User: How does a binder grip a site that mixes exposed hydrophobic side chains, charges of both signs and the backbone edge of a strand? My target is the KH type-2 domain of small ribosomal subunit protein uS3c from Cyanidioschyzon merolae.

Target: IRQLLRDYVLKAGIARIHILRKSHQIELELHLARPGILVGRSGLGLDNLRTQLQTKWPHLTWRISLVEVS

Starting nanobody: EVQLVESGGGLVQPGGSLRLSCAASRFLSDDTIEYWVRQAPGKGLEWVSEIDLRSGETKYPDSVKGRFTISRDNAKNTLYLQMNSLRPEDTAVYYCAALEYLREGGRRRINYYRGQGTLVTVSS

Structure prediction before any mutation:
């Protein structure tokens, strides 16, 4: 999980990654300086991230939240 | 949390019409952008429509403008995509998605939701 997020850490300024597993569901809470970079045009950045996670771990369900840090 | 469930996909002939629905499990904040993205076989994701729940403003890329119409029934908490004049290149899995912008404890938060997708096949 953390290696897949590596490219986003540098681009979006991810300061903290909170990961919580509930059975087959993974909740990712990303604390970052530039959430717009990760969201991308019309949400496609987040859509691509979810797709990458789902492809690599097809048996898990993913929930993603972003928290802006100053 | 919020679940988005798409429905209405299927097989349709070129030139035909289809309406997709996306039901949300609870109300979203007015500071929400709901939208549709699609993924054709072997291709990347393509944004195809969005609606701003506060203003009601809609946006479309040139590839679907004039053929697709996004709308929302706020009482039913349901998003629609009316697709007319369908072409074989519109064949894709269509996903409903939402970006919910919130403030919690003085911090800005963005919650991302996406449904499971519904397949649309446009073929003779």
């Amino acid at each position: 999980i953390r290696q897949l997020l590596r490219d986003y850490v540098l681009k979006a300024g991810i300061a903290r990654i909170h990961i919580l597993r509930k059975s087959h569901q993974i909740e990712l809470e990303l604390h970052l300086a530039r959430p717009g970079i990760l969201v991308g045009r019309s949400g496609l950045g987040l859509d691509n991230l979810r797709t990458q996670l789902q492809t690599k771990w097809p048996h898990l369900t993913w929930r993603i939240s972003l928290v802006e840090v100053s | 949390e919020v679940q988005l469930v798409e429905s209405g996909g299927g097989l349709v002939q070129p030139g035909g019409s289809l309406r997709l629905s996306c039901a949300a499990s609870r109300f979203l904040s007015d500071d929400t952008i709901e939208y549709w993205v699609r993924q054709a076989p072997g291709k990347g994701l393509e944004w195809v429509s969005e609606i701003d729940l506060r203003s009601g403003e809609t946006k479309y890329p040139d590839s679907v403008k004039g053929r697709f119409t996004i709308s929302r029934d706020n009482a039913k908490n349901t998003l629609y995509l009316q697709m007319n004049s369908l072409r074989p290149e519109d064949t894709a899995v269509y996903y409903c998605a939402a970006l919910e912008y919130l403030r919690e404890g003085g911090r800005r938060r963005i919650n991302y939701y996406r449904g499971q997708g519904t397949l649309v096949t446009v073929s003779s």

Advisor: It has to cover the nonpolar surface while giving buried polar groups partners. Numbering sequentially along each chain, the nanobody's CDR3 loop pairs with the target strand at Ile64, Leu66 and Glu68, while binder Tyr35, Tyr112 and Arg114 surround Asp47 on a target helix. All structures and outcomes here are computed predictions, with no laboratory measurement behind them. Each trial is compared with the template, the best design so far.

User: Suppose Y35N/R109F were present. Would the nanobody become a poorer binder?

Advisor: Yes, a far poorer one is predicted. In the template, binder Tyr35 in CDR1 hydrogen-bonds to target Asp47, and binder Arg109 in CDR3 forms a salt bridge with target Glu29. The variant cannot be placed reliably, so its contacts are unknown and neither mutation can be singled out.

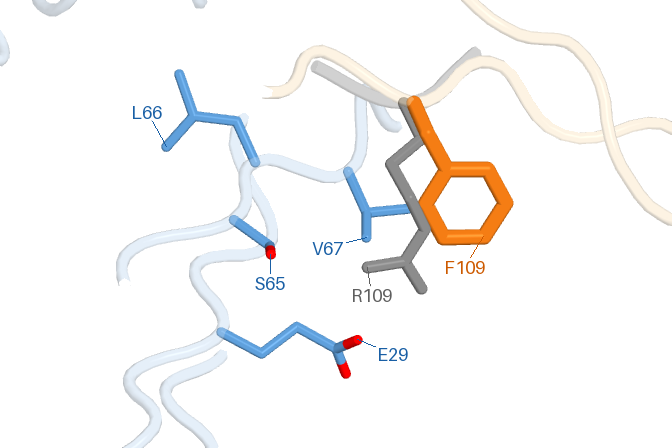
R109F, with the old side chain in gray, the new one in orange, and target Glu29 and Val67 among the blue residues. Throughout, dashed lines are the polar contacts of just the one model drawn; only those that persist from model to model count as bonds in the text.

User: Is L99I/R108Y worth synthesizing if my goal is tighter binding?

Advisor: No, it is predicted to bind much worse. Binder Leu99 only grazes the target, whereas binder Arg108 holds target Glu68 through both backbone and charge. Tyrosine cannot keep that salt bridge, which may matter, but there is no dependable model of this complex.

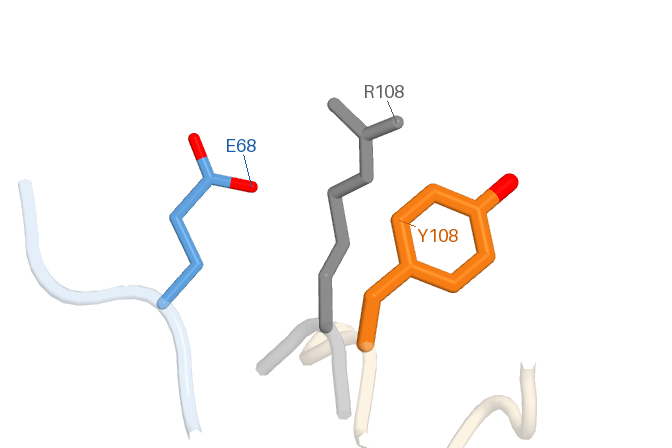
R108Y beside target Glu68.

User: Can you tell me how binding shifts, if at all, with L99F/R109F/I110L?

Advisor: It shifts sharply downward in the prediction. The template's Arg109 and Ile110 rest on target Val67 and Leu66, respectively. Phenylalanine removes the charge facing target Glu29 and leucine changes the branching, but with three mutations and no trustworthy arrangement, the cause stays open.

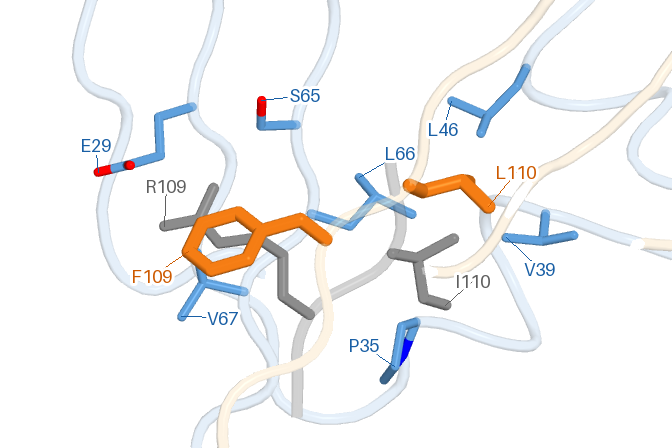
I110L and R109F with target Glu29, Leu66 and Val67.

User: Suppose Y35K were present. Would binding be poorer?

Advisor: No, it is predicted to be far better. Binder Tyr35 offers target Asp47 a neutral hydrogen bond. Lys35 makes a salt bridge instead and also hydrogen-bonds to the backbone of target Ser42 and Gly43. Its flexible, positively charged side chain probably suits this cluster of oxygen atoms. Binder Leu99 also settles against target Leu46. This variant becomes the template.

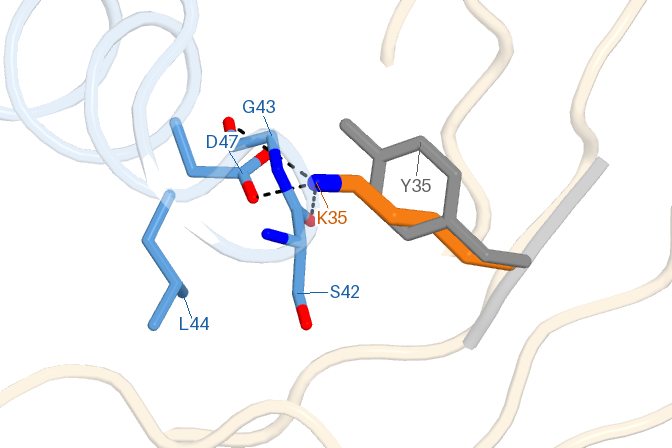
Y35K with target Ser42, Gly43, Leu44 and Asp47.

User: Is E57A/Y112H/Y113H worth making for tighter binding?

Advisor: Yes, likely so, as predicted binding improves. Like the tyrosine, binder His112 hydrogen-bonds to target Asp47 and the Ile64 backbone, but it adds hydrogen bonds to target Arg50. Binder Arg114 gains one to target Gln54, while binder Leu99 loses its packing. Binder position 57 has no steady contact and 113 only a marginal one, before or after. His112 is thus a plausible contributor, though not isolated. All three mutations join the template.

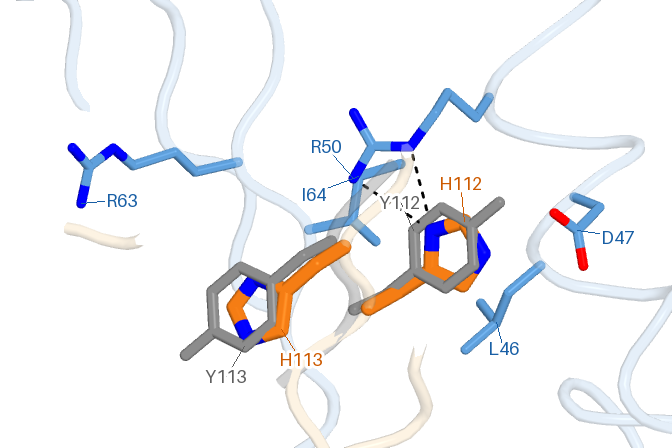
Y112H and Y113H with target Asp47, Arg50, Arg63 and Ile64.

User: How does binding shift, if at all, with R107I?

Advisor: It is not expected to shift appreciably. Arginine and isoleucine at binder position 107 both just brush target Val67 and Glu68, so this side chain seems to contribute little. The template keeps arginine.

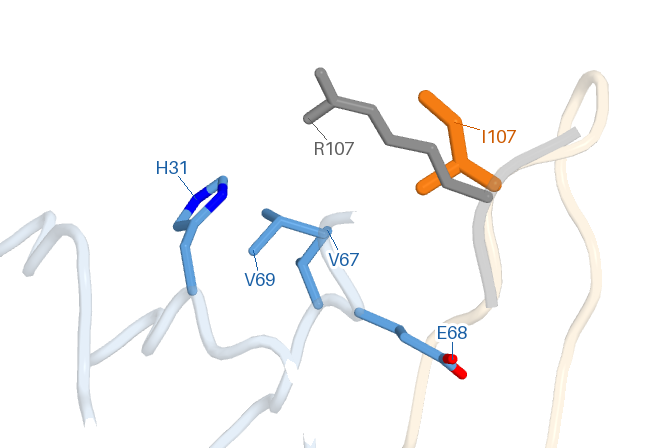
R107I near target Val67, Glu68 and Val69.

User: Suppose the next trial carries K35Y/L99V/H112Y. Is that a poorer binder?

Advisor: Yes, a much poorer one, by prediction. Restoring both tyrosines removes the binder lysine that pairs with target Asp47 and the histidine that bonds to target Arg50. Those losses could explain it, but no reliable complex emerges, and L99V may contribute too.

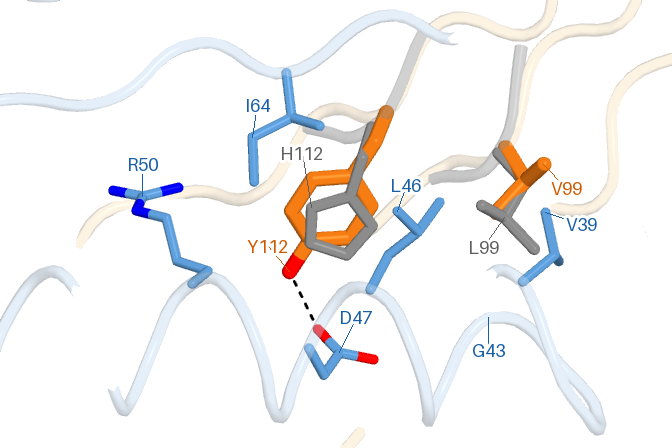
H112Y and L99V with target Val39, Leu46, Asp47 and Arg50.

User: Would I110V be worth synthesizing to tighten binding?

Advisor: Probably not; computed binding looks unchanged. Binder Val110 keeps isoleucine's backbone hydrogen bond and packing with target Leu66, and binder Arg107 gains contact with target Val67. Both side chains are nonpolar and beta-branched, so the extra carbon appears dispensable. The template retains Ile110.

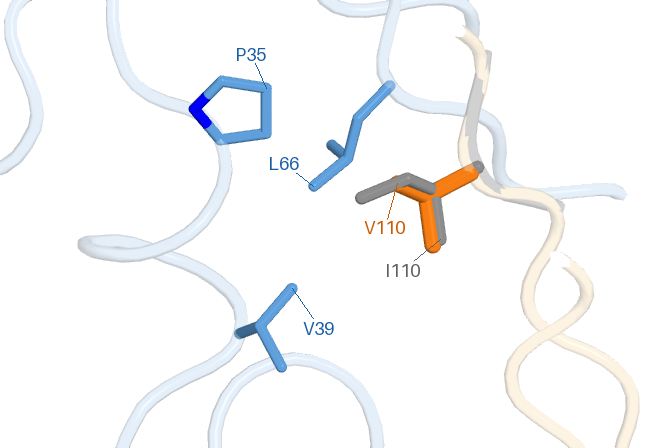
I110V with target Pro35, Val39 and Leu66.

User: Which way, if any, does binding move with L99V/R108K/R109F?

Advisor: Predicted binding moves downward. Binder Lys108 loses arginine's salt bridge and backbone hydrogen bond with target Glu68. Binder Phe109 still lies against target Val67 but cannot pair with Glu29. Gains elsewhere, including binder Val99 against target Leu46 and binder Ile110 against target Pro35 and Val39, apparently fail to repay those polar losses.

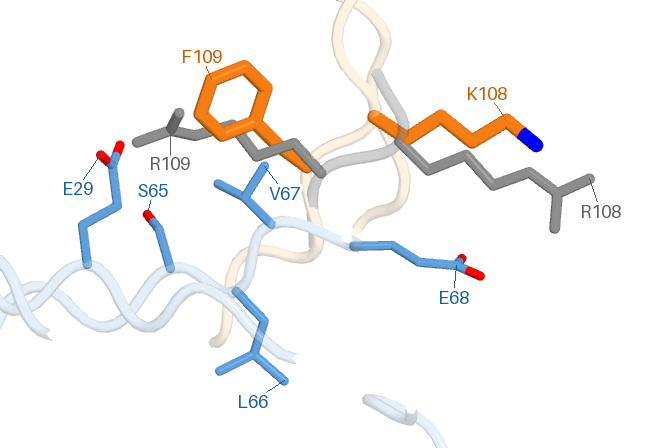
R108K and R109F with target Glu29, Val67 and Glu68.

User: Suppose H112E were present. Would the nanobody bind less well?

Advisor: Yes, weaker binding is predicted. Binder Glu112 keeps the backbone bond to target Ile64 and forms a salt bridge with Arg50, but it puts a negative charge beside target Asp47, where histidine makes a hydrogen bond. Binder Arg114 also loses its bonds to target Asp47 and Gln54. Satisfying one of two neighboring charges while repelling the other seems a poor trade.

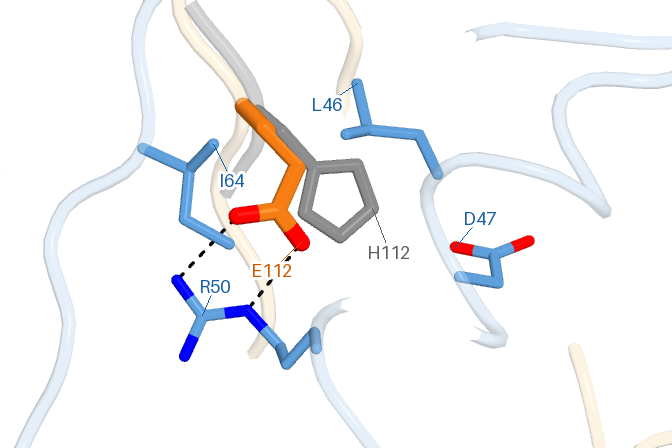
H112E with target Leu46, Asp47, Arg50 and Ile64.

User: If I want tighter binding, should I make R108K/I110Y/H112Y?

Advisor: No, it is expected to bind far worse. The backbone pairing survives, and binder Tyr110 reaches target Pro35 as well as Leu66. However, binder Lys108 lacks the salt bridge to target Glu68, binder Tyr112 lacks the hydrogen bonds to target Arg50, and binder Arg114 loses its salt bridge to target Asp47. Backbone pairing alone appears insufficient, though no single mutation can be blamed.

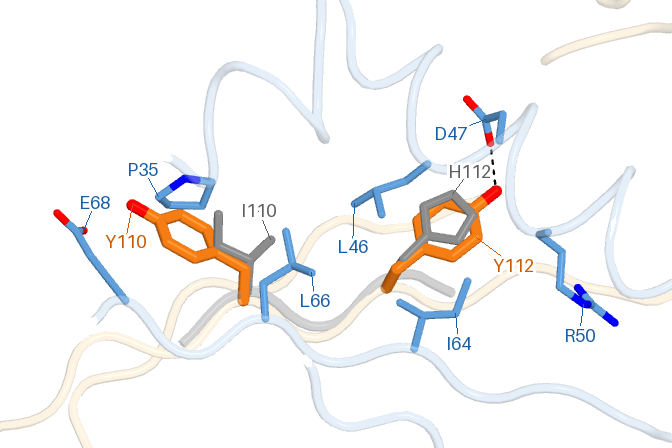
H112Y and I110Y with target Pro35, Asp47, Arg50 and Leu66.

User: Could you tell me whether binding shifts with R108Y/R109H/H112M?

Advisor: It shifts steeply downward in the model. These mutations remove the binder arginines that pair with target Glu68 and Glu29, plus the polar ring between target Asp47 and Arg50. Losing so many polar partners is a plausible cause, but the variant's placement is too uncertain to show new contacts.

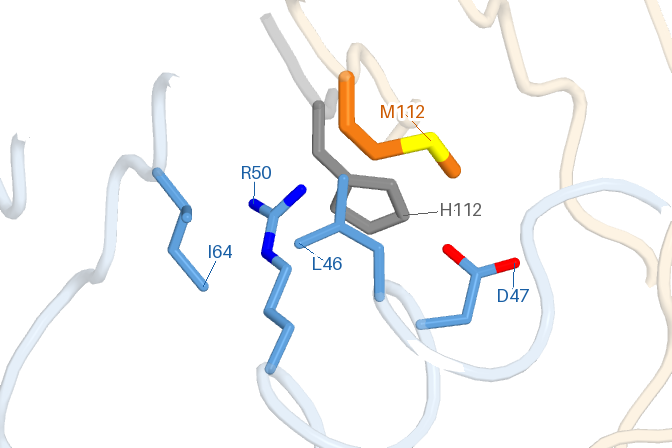
H112M with target Leu46, Asp47, Arg50 and Ile64.

User: With K35Y/I110T/H113Y present, would it be a poorer binder?

Advisor: Yes, the predicted loss is large. Binder Tyr35 hydrogen-bonds to target Asp47 but gives up lysine's salt bridge and its bonds to the target loop backbone. The more polar binder Thr110 keeps its backbone bond to target Leu66 yet loses the packing. Binder position 113 stays peripheral, so the first two mutations are the likelier causes.

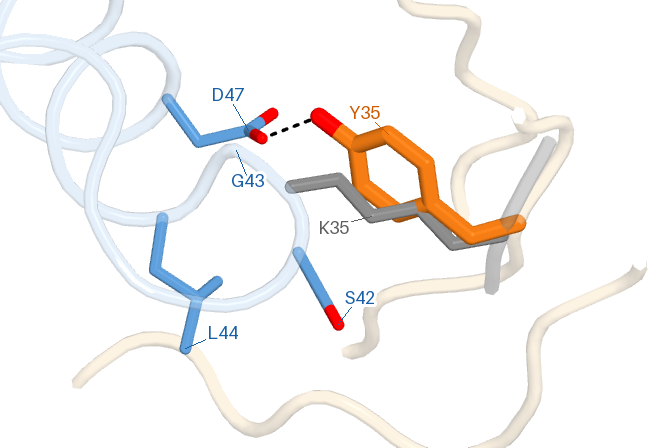
K35Y with target Ser42, Gly43, Leu44 and Asp47.

User: Is E50T/R103I worth synthesizing for a tighter grip?

Advisor: Yes, likely worth it, since modelled binding improves. The contacts do not explain why: neither binder position, 50 in CDR2 or 103 in CDR3, touches the target steadily before or after. Elsewhere, binder Arg107 comes to rest on target Val67, and binder Lys35 loses its bond to target Ser42. Both mutations enter the template.

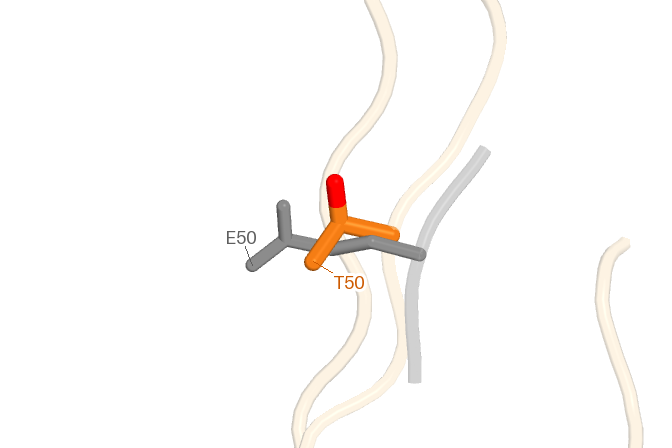
E50T, with no target residue near enough to be drawn.

User: What shift, if any, comes with N111M/H112L?

Advisor: A large downward shift is predicted. Binder Met111 loses asparagine's hydrogen bond to target Ser65. Binder Leu112 preserves the packing and strand pairing but drops histidine's hydrogen bonds to target Asp47 and Arg50. Some binder framework contacts disappear too. This stretch seems to need polar side chains, although the two effects cannot be separated.

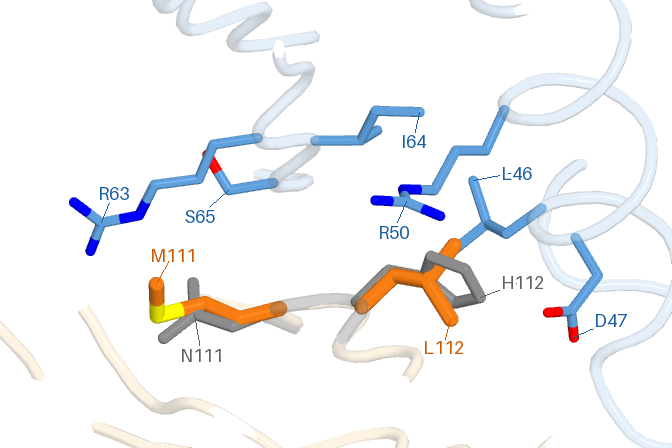
H112L and N111M with target Asp47, Arg50, Ile64 and Ser65.

User: Suppose K35Q/L99Y were introduced. Would binding suffer?

Advisor: Yes, it is predicted to weaken. Neutral binder Gln35 still hydrogen-bonds to the target loop, at Ser42 instead of Gly43, but has no salt bridge to Asp47. Binder Tyr99 turns leucine's glancing contact into packing against target Val39, Gly43 and Leu46, with hydrogen bonds to their segment's backbone. The lost charge may outweigh those gains, though tyrosine could carry its own cost.

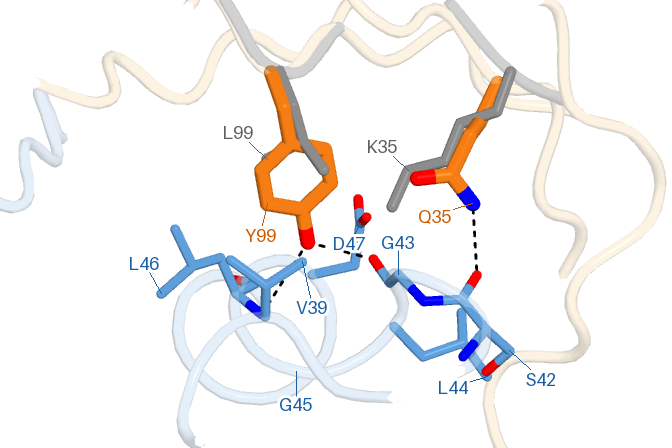
L99Y and K35Q with target Val39, Ser42, Gly43, Leu46 and Asp47.

User: Which design comes out best overall?

Advisor: The one carrying Y35K/E50T/E57A/R103I/Y112H/Y113H. It is predicted to bind far better than the starting nanobody, with a confidently modelled interface.

Its sequence: EVQLVESGGGLVQPGGSLRLSCAASRFLSDDTIEKWVRQAPGKGLEWVSTIDLRSGATKYPDSVKGRFTISRDNAKNTLYLQMNSLRPEDTAVYYCAALEYLIEGGRRRINHHRGQGTLVTVSS

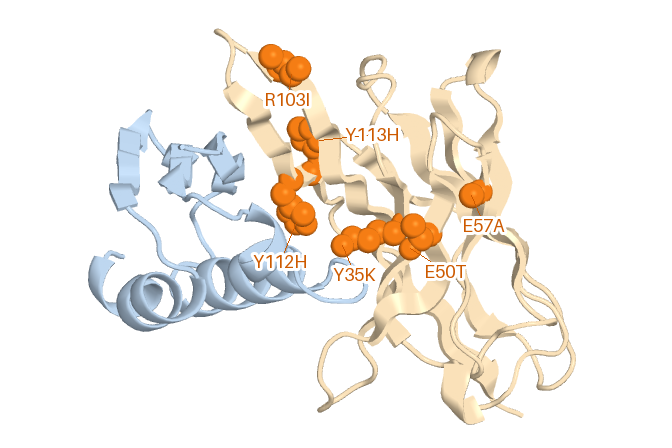
The whole final complex, with the target pale blue, the binder pale orange and the side chains that differ from the start as orange spheres.

User: So what does this target want from a binder?

Advisor: The predictions most clearly favor lysine at binder position 35, where it reaches both target Asp47 and the nearby loop backbone. At binder 112 they favor histidine, which can hydrogen-bond to target Asp47 and Arg50 alike, with binder Arg114 engaging the same helix.

Along the target strand, they favor backbone pairing through binder 108, 110 and 112, supported by suitable side chains: arginines at 108 and 109 facing target Glu68 and Glu29, isoleucine or valine at 110 against target Leu66, and asparagine at 111 beside target Ser65. Most of that evidence comes from combined mutations. Binder framework residues Val37 and Trp47 cover target Leu44, though no trial varies them, while binder 107 tolerates isoleucine.

The predictions argue against an acidic side chain at binder 112. With less certainty about each individual mutation, they also argue against a neutral residue at 35, purely nonpolar residues at 111 and 112, and trading the CDR3 salt bridges for extra hydrophobic contact.